Designing an antibody Fv against CbpM

One helical tyrosine stood out at this site, because both chains of the starting antibody touched it. It belongs to our target, the chaperone-modulator protein CbpM from Flavobacteriaceae. Every structure and outcome here was computed, and none was confirmed by experiment.

Target: MEQEYILITDFCMSHNIETHFVMELYEYGLVDVVVKEDTHYLPIQQLPKAEKILRLHSDLDINLEGIAVITRLLKRMEKMQNEITQLKNKLDLYK

Starting design: VH: EVQLVESGGGLVQPGGSLRLSCAASGFIFDLYTMNWVRQAPGKGLEWVGFIRNEENGETTEYSTSVKGRFTISRDNSKNTLYLQMNSLRAEDTAVYYCARTKSYFRLSFWGQGTLVTVSS VL: DIQMTQSPSSLSASVGDRVTITCRASSSVLYLHWYQQKPGKAPKLLIYDASNLESGVPSRFSGSGSGTDYTLTISSLQPEDFATYYCQQSSINSYTFGQGTKLEIK

Predicted complex (target, then binder):
Amino acid sequence: MEQEYILITDFCMSHNIETHFVMELYEYGLVDVVVKEDTHYLPIQQLPKAEKILRLHSDLDINLEGIAVITRLLKRMEKMQNEITQLKNKLDLYK
Amino acid sequence: EVQLVESGGGLVQPGGSLRLSCAASGFIFDLYTMNWVRQAPGKGLEWVGFIRNEENGETTEYSTSVKGRFTISRDNSKNTLYLQMNSLRAEDTAVYYCARTKSYFRLSFWGQGTLVTVSS
Amino acid sequence: DIQMTQSPSSLSASVGDRVTITCRASSSVLYLHWYQQKPGKAPKLLIYDASNLESGVPSRFSGSGSGTDYTLTISSLQPEDFATYYCQQSSINSYTFGQGTKLEIK
């Protein structure tokens, strides 16, 4: 099994951002950060999420605390949508 | 706006146990890593440990001086941080502060502290 | 664990003096912060990530340094600046305070 990580410095260079931005994403739990031999890495599977958050931050001028709150709200809405679907399926059994 | 209020300090015998609480208000508690920091009388600050936010799994880290004896926990529904202290020793005598981590892992907000005295 | 050593342990100075406090880490740190503490009070954050001034902190406070060596400077000491000062490193897994520097009125 090959390790699938990118150096945080490489990610930051490719997106022209500061390293502390990724560390702040980690602080809010928006991405994972892995430490190996005092070096910080971002798991490759986290890249789409990190890039989406970067677009929200840069395009909409939303600070990371705001993005963290929005992410929680979206998770709550998805849960509610799933509940509605389950209740509609249950109602269809009586038709 | 941001307020952190510690409680639960007092006098306890060596080998005893004590549970501290920190009531938080004025911010979205479950987004933040929360810390305990202590200060023995006339001495410097010592980081005790932290508990990460909900999205980071509420995992804990401790200084070596307290690991195995102290347990940090949180109740996000009550906006409350806890410190369970077991097997207390005289050197655990200190003012215990609750503090919130902010960006750059800095401790930007502190409570006023609660005194724990461990003596016979 | 990373160890933090401050110098000096204490110093006496007069109002208007320029004061410099140093902090040395046993290895490179991710972030370094400076705190002020007055007797009977909780610590107050002054400087974060070596050189950034926390909101509401007077501009006479400044910080510099990188790697293992860091400095806090007070450019013109005021009466309210007599306190104990701490450096503190932050990593993903642990925080460490220096032993403190007590700044006293001469």

Numbering runs sequentially along each chain; antibody residues carry VH or VL, and unlabelled residues are the target's. Our tyrosine, Tyr26, met VH Arg52, VH Asn56, VH Phe105 and VL Ile92.

Round 1. We began with VH Y104F, at a tyrosine that lay against His20 and hydrogen-bonded to it. The modelled interface held level, and the starting sequence remained the working design. Phenylalanine kept the packing without the bond, suggesting that the hydroxyl added little.

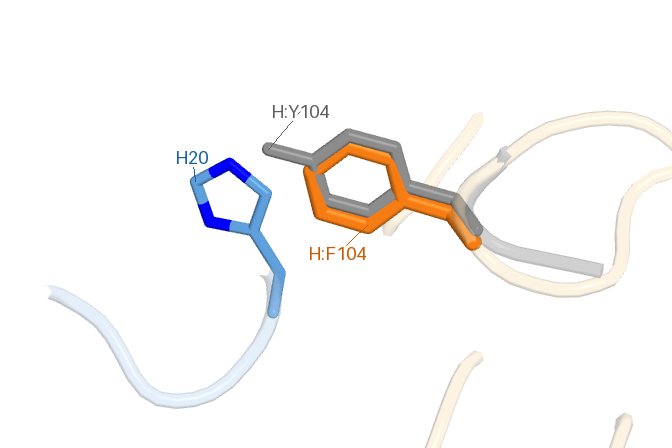
VH Y104F beside His20, with the old side chain gray, the new one orange and target residues blue. In every panel, a dashed line is a polar contact in that particular model; the discussion ignores those that don't recur across predictions.

Round 2. VL Y31F changed a tyrosine that only grazed His20 and Met23. The predicted effect was neutral, and the mutation was not kept. Phenylalanine settled against both residues, so this hydroxyl also seemed dispensable.

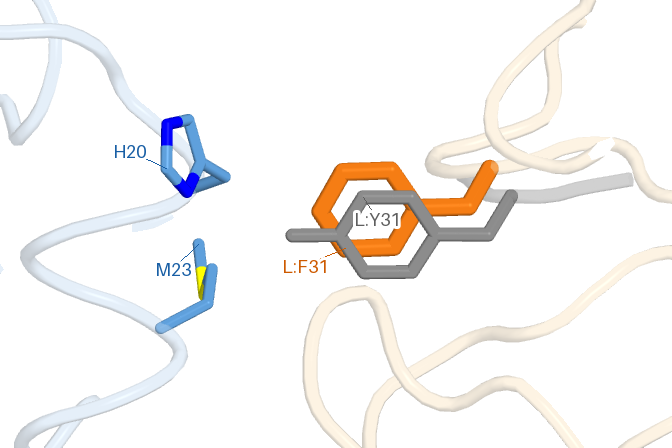
VL Y31F with His20 and Met23.

Round 3. VH Y32V replaced a CDR-H1 tyrosine that rested on Tyr28 and hydrogen-bonded to Glu65. The variant scored below the working design. Valine, probably too short, made no steady contact, and a new salt bridge from VH Glu55 to Arg72 did not compensate.

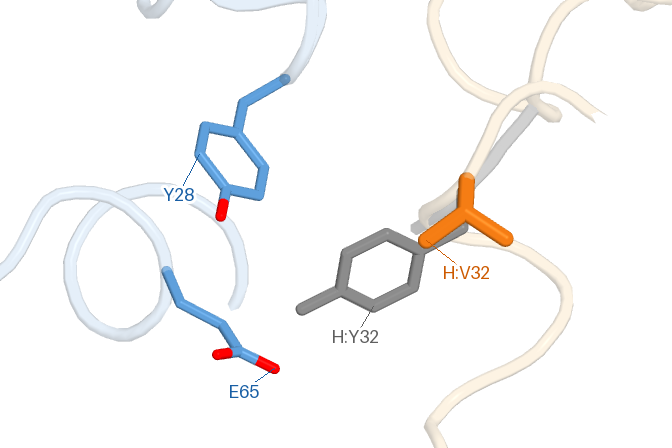
VH Y32V with Tyr28 and Glu65.

Round 4. VH L31I and VH E55A came together; the leucine had touched Glu65, while the glutamate had touched Gly29 and formed a salt bridge with Lys75. Predicted binding hardly moved, and neither was kept. Alanine retained only Gly29, while VH Ile31 and VH Ile28 met Val69. New hydrophobic packing may have offset the lost charge pair.

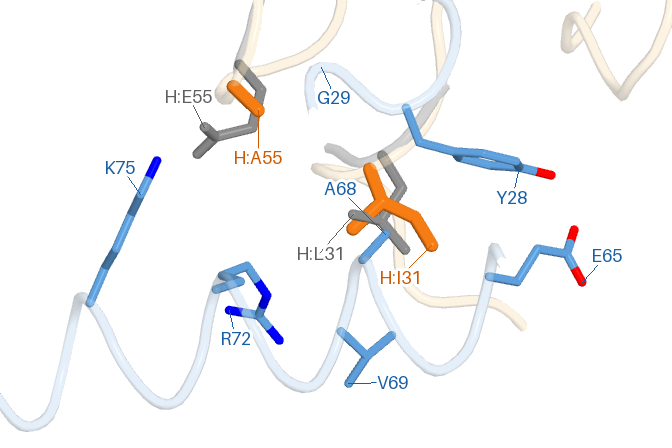
VH L31I and VH E55A with Gly29, Glu65, Val69 and Lys75.

Round 5. In CDR-H3, VH T101S changed a threonine that brushed Glu27, and VH S103R a serine lying against Glu24. The modelled interface deteriorated sharply. The new serine still brushed Glu27 and arginine formed a salt bridge with Glu24, but VH Tyr32 lost its packing against Tyr28, perhaps because the loops shifted.

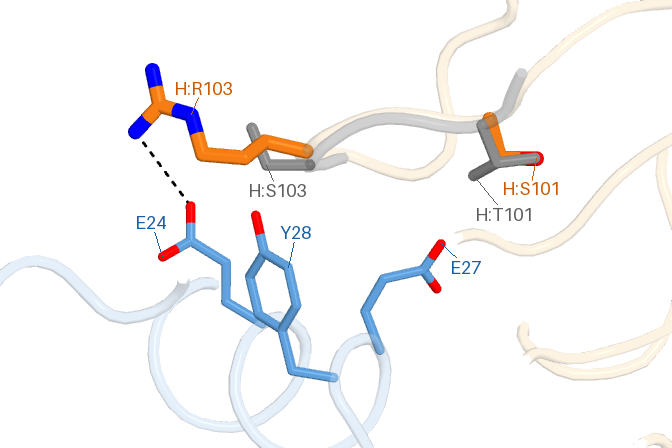
VH T101S and VH S103R with Glu24, Glu27 and Tyr28.

Round 6. VH S103R then came alone, replacing the same serine beside Glu24. The predicted effect was negative, though less so than for the pair, implying that VH T101S had added to that cost. Arginine again paired with Glu24, but its bulk may have suited this spot poorly.

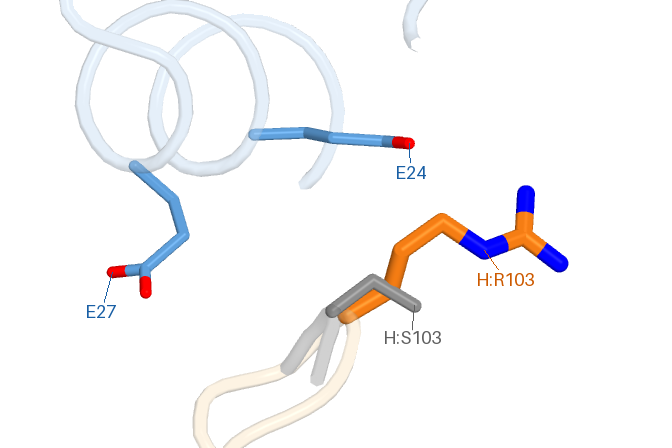
VH S103R with Glu24 and Glu27.

Round 7. VH I28L altered a residue that skimmed Val69 and Arg72, while VH F105G removed a ring lying across Met23, Tyr26 and Glu27. This was a far poorer predicted binder. The antibody could not be placed reliably, leaving no contacts to interpret. Loss of the ring was a plausible cause, but neither mutation was tested alone.

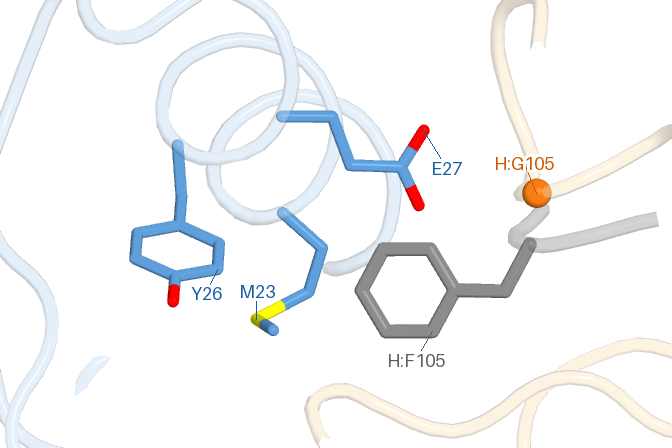
VH F105G with Met23, Tyr26 and Glu27.

Round 8. VL Y31T returned to the CDR-L1 tyrosine at the fringe of His20 and Met23. It was predicted to diminish binding greatly. Threonine had no lasting contact, and since phenylalanine had been tolerated, the ring apparently mattered more than its light touch suggested.

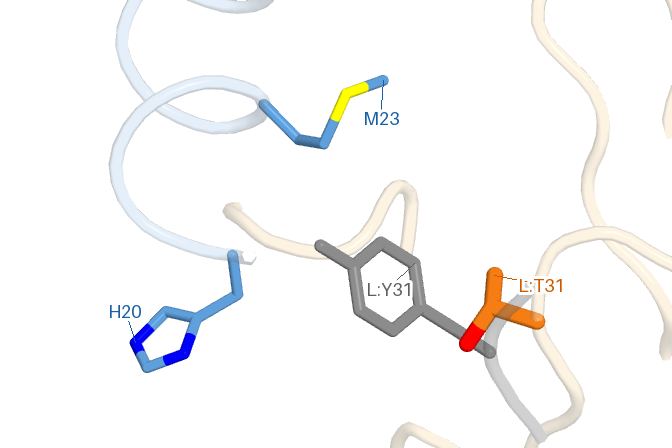
VL Y31T with His20 and Met23.

Round 9. VH S103G and VH F105M replaced the serine on Glu24 and the phenylalanine on Met23, Tyr26 and Glu27. The modelled interface improved, and both mutations entered the working design. Glycine only grazed Glu24 and Glu27, methionine lay against Tyr26 and Glu27, and the backbones of VH Tyr104 and VH Met105 now hydrogen-bonded to Glu27. A more pliable loop may have turned its amides toward the carboxylate, though the credit could not be divided.

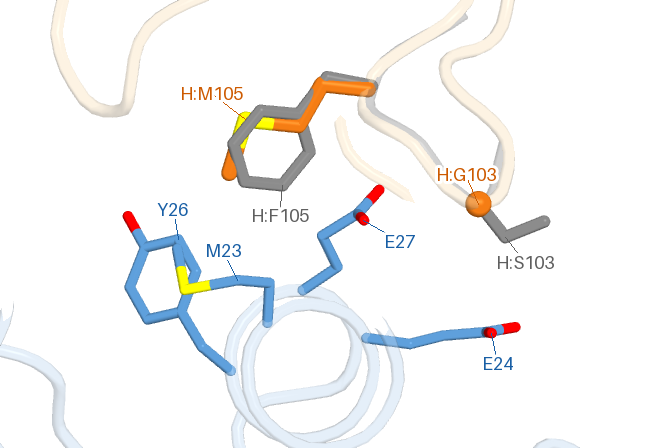
VH S103G and VH F105M with Met23, Glu24, Tyr26 and Glu27.

Round 10. VH Y32N and VL Y31G exchanged two tyrosines, the first engaging Tyr28 and Glu65, the second brushing His20 and Met23. The pair scored far below the working design. Neither replacement held a contact, VH Asn53 lost a hydrogen bond to the Tyr28 backbone, and VH Glu55 switched from Lys75 to Arg72. Judging by earlier rounds, both rings were probably missed.

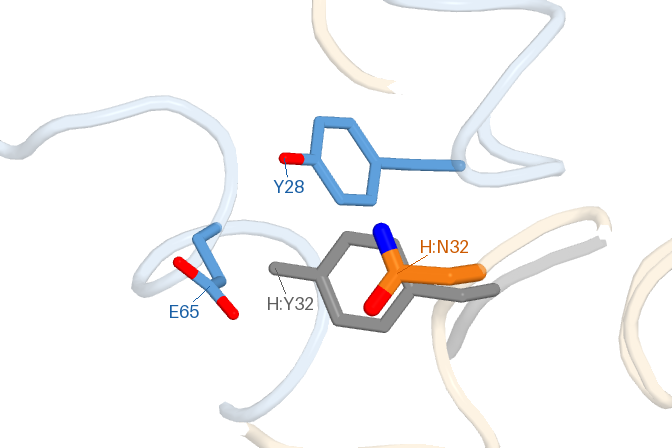
VH Y32N with Tyr28 and Glu65.

Round 11. VH Y104T and VH M105R changed the tyrosine on His20 and the methionine on Tyr26 and Glu27. The predicted effect was strongly negative. Threonine still touched His20, arginine formed a salt bridge with Glu27, VH Thr33 bonded to Glu27, and VL Tyr31 met Met23. However, both mutated positions lost their backbone bonds to Glu27, which, with the lost methionine packing, may have outweighed those gains.

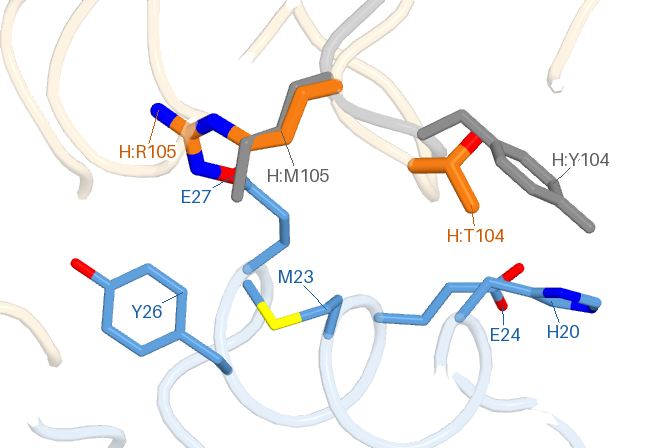
VH Y104T and VH M105R with His20, Met23, Tyr26 and Glu27.

Round 12. VL N93S changed a CDR-L3 asparagine with no steady hold on the target. Predicted binding stayed much the same, and asparagine remained. Serine made no lasting contact either, which likely explained the indifference.

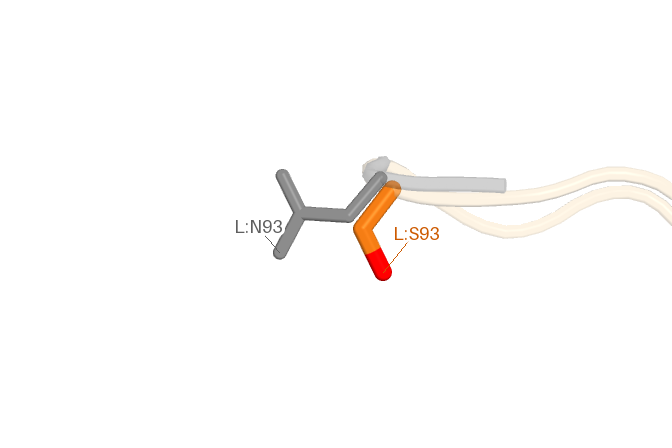
VL N93S, with no target residue near enough to draw.

Round 13. VH R106K changed a CDR-H3 arginine that also lacked a steady contact. It was predicted to boost binding and joined the working design. Lysine did not engage the target, but the VH Gly103 backbone gained a hydrogen bond to Glu27, pointing to an indirect effect on loop shape.

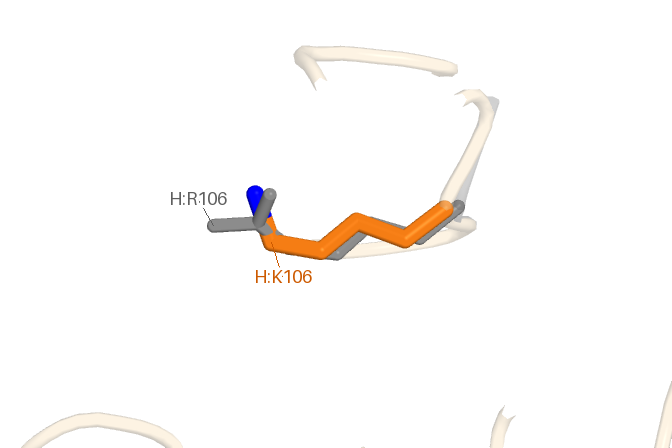
VH R106K, with no target residue near enough to draw.

Round 14. VL Y31R put a charge where tyrosine had skimmed His20 and Met23. A much poorer predicted binder resulted. Arginine leaned on His20, but VH Leu31 and VH Tyr32 lost their hold on Tyr28. Perhaps an aromatic ring here helped to seat the whole Fv.

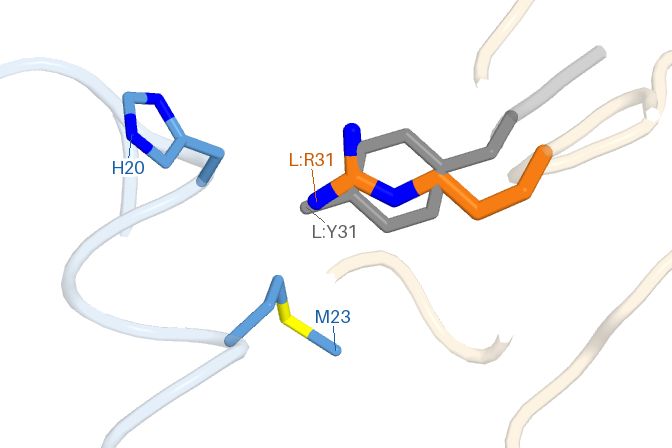
VL Y31R with His20 and Met23.

Round 15. VH D30L replaced an aspartate paired with Arg72, and VH Y104H the tyrosine bonded to His20 and Glu27. The variant scored about level and was not carried forward. Leucine lay against Arg72 while VH Glu54 took over the salt bridge, and histidine kept the His20 packing and the backbone bond to Glu27. These substitutes apparently sufficed.

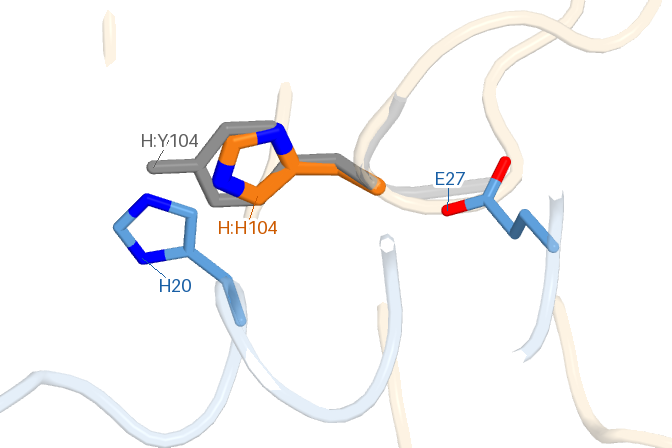
VH Y104H with His20 and Glu27.

Round 16. VH Y32T changed a tyrosine that rested on Tyr28 and by now hydrogen-bonded to both Tyr28 and Glu65. The modelled interface deteriorated. Threonine held neither partner, VH Gly103 lost its bond to Glu27, and VH Glu55 traded Lys75 for Arg72. Like valine and asparagine, threonine probably lacked the reach.

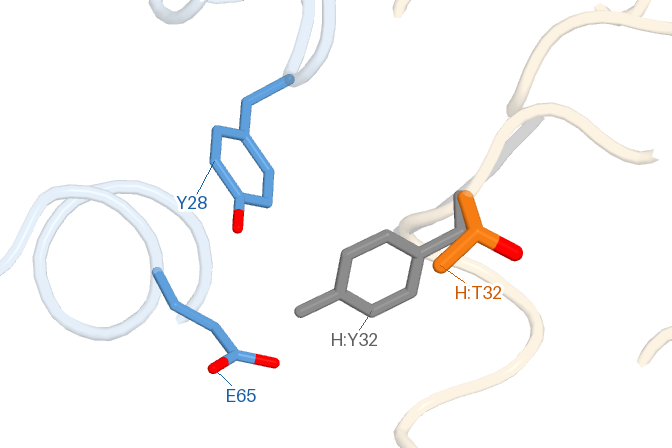
VH Y32T with Tyr28 and Glu65.

Round 17. VH G103R added a side chain where the glycine backbone bonded to Glu27. It was predicted to diminish binding. Arginine touched Glu24, but the backbone bonds from VH positions 103 to 105 to Glu27 vanished, as did the hydrogen bond from VH Tyr32 to Tyr28. As in round 6, bulk seemed unwelcome here.

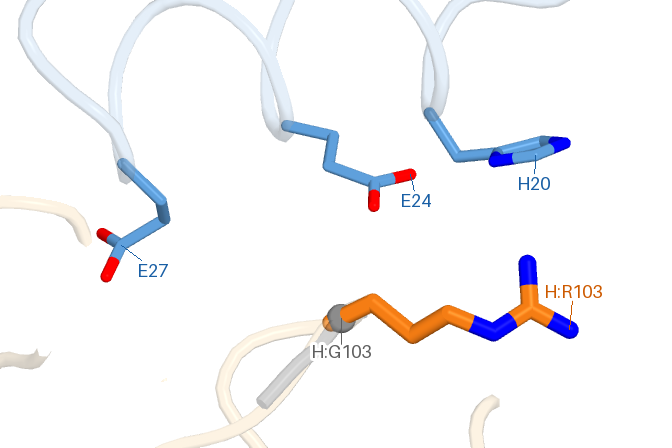
VH G103R with His20, Glu24 and Glu27.

Round 18. VH K102M replaced a lysine that brushed Glu27, Tyr28 and Glu65, and VH Y104S the tyrosine engaging His20 and Glu27. Together they scored far below the working design. Methionine only grazed Glu27, and serine kept the backbone bond but lost His20. The missing ring, the loss of positive charge near acidic residues, or both could have been responsible.

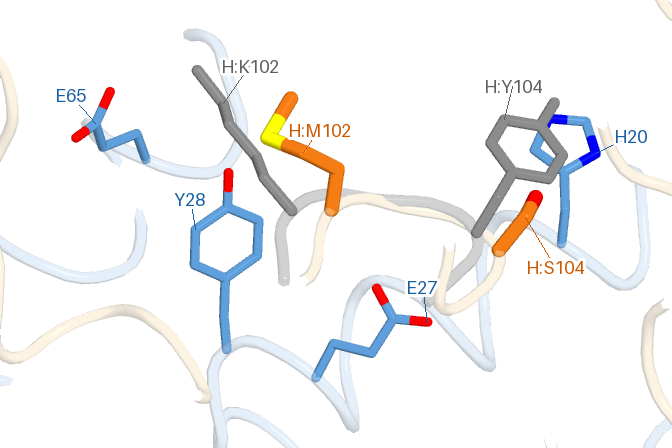
VH K102M and VH Y104S with His20, Glu27, Tyr28 and Glu65.

The best design overall came from round 13, carrying VH S103G, VH F105M and VH R106K. Its interface was confidently modelled, and it was a far better predicted binder than the start.

Final design: VH: EVQLVESGGGLVQPGGSLRLSCAASGFIFDLYTMNWVRQAPGKGLEWVGFIRNEENGETTEYSTSVKGRFTISRDNSKNTLYLQMNSLRAEDTAVYYCARTKGYMKLSFWGQGTLVTVSS VL: DIQMTQSPSSLSASVGDRVTITCRASSSVLYLHWYQQKPGKAPKLLIYDASNLESGVPSRFSGSGSGTDYTLTISSLQPEDFATYYCQQSSINSYTFGQGTKLEIK

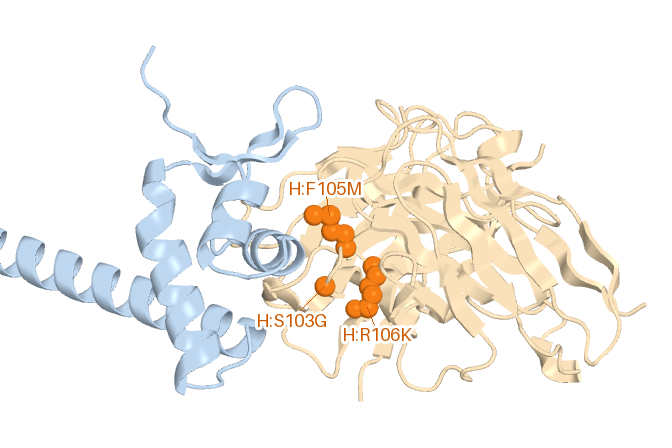
The whole final complex, with the target pale blue, the binder pale orange and side chains changed from the start as orange spheres.

So what does CbpM want from a binder? The predictions favored a CDR-H3 that offered its backbone to Glu27, with glycine at VH 103 and methionine at VH 105, introduced as a pair, and lysine at VH 106. They also favored rings: tyrosine at VH 32 for Tyr28 and Glu65, an aromatic residue at VH 104 for His20, and tyrosine or phenylalanine at VL 31 beside His20 and Met23. Around Tyr26, hydrogen bonds from VH Arg52 and VH Asn56 and hydrophobic packing from VL Ile92 persisted, though no round tested them.

The predictions disfavored small replacements for those rings, most clearly at VH 32 and VL 31, where they were tried singly. They also disfavored arginine at VL 31, at VH 103 and, within a paired change, at VH 105, even when it brought a new salt bridge.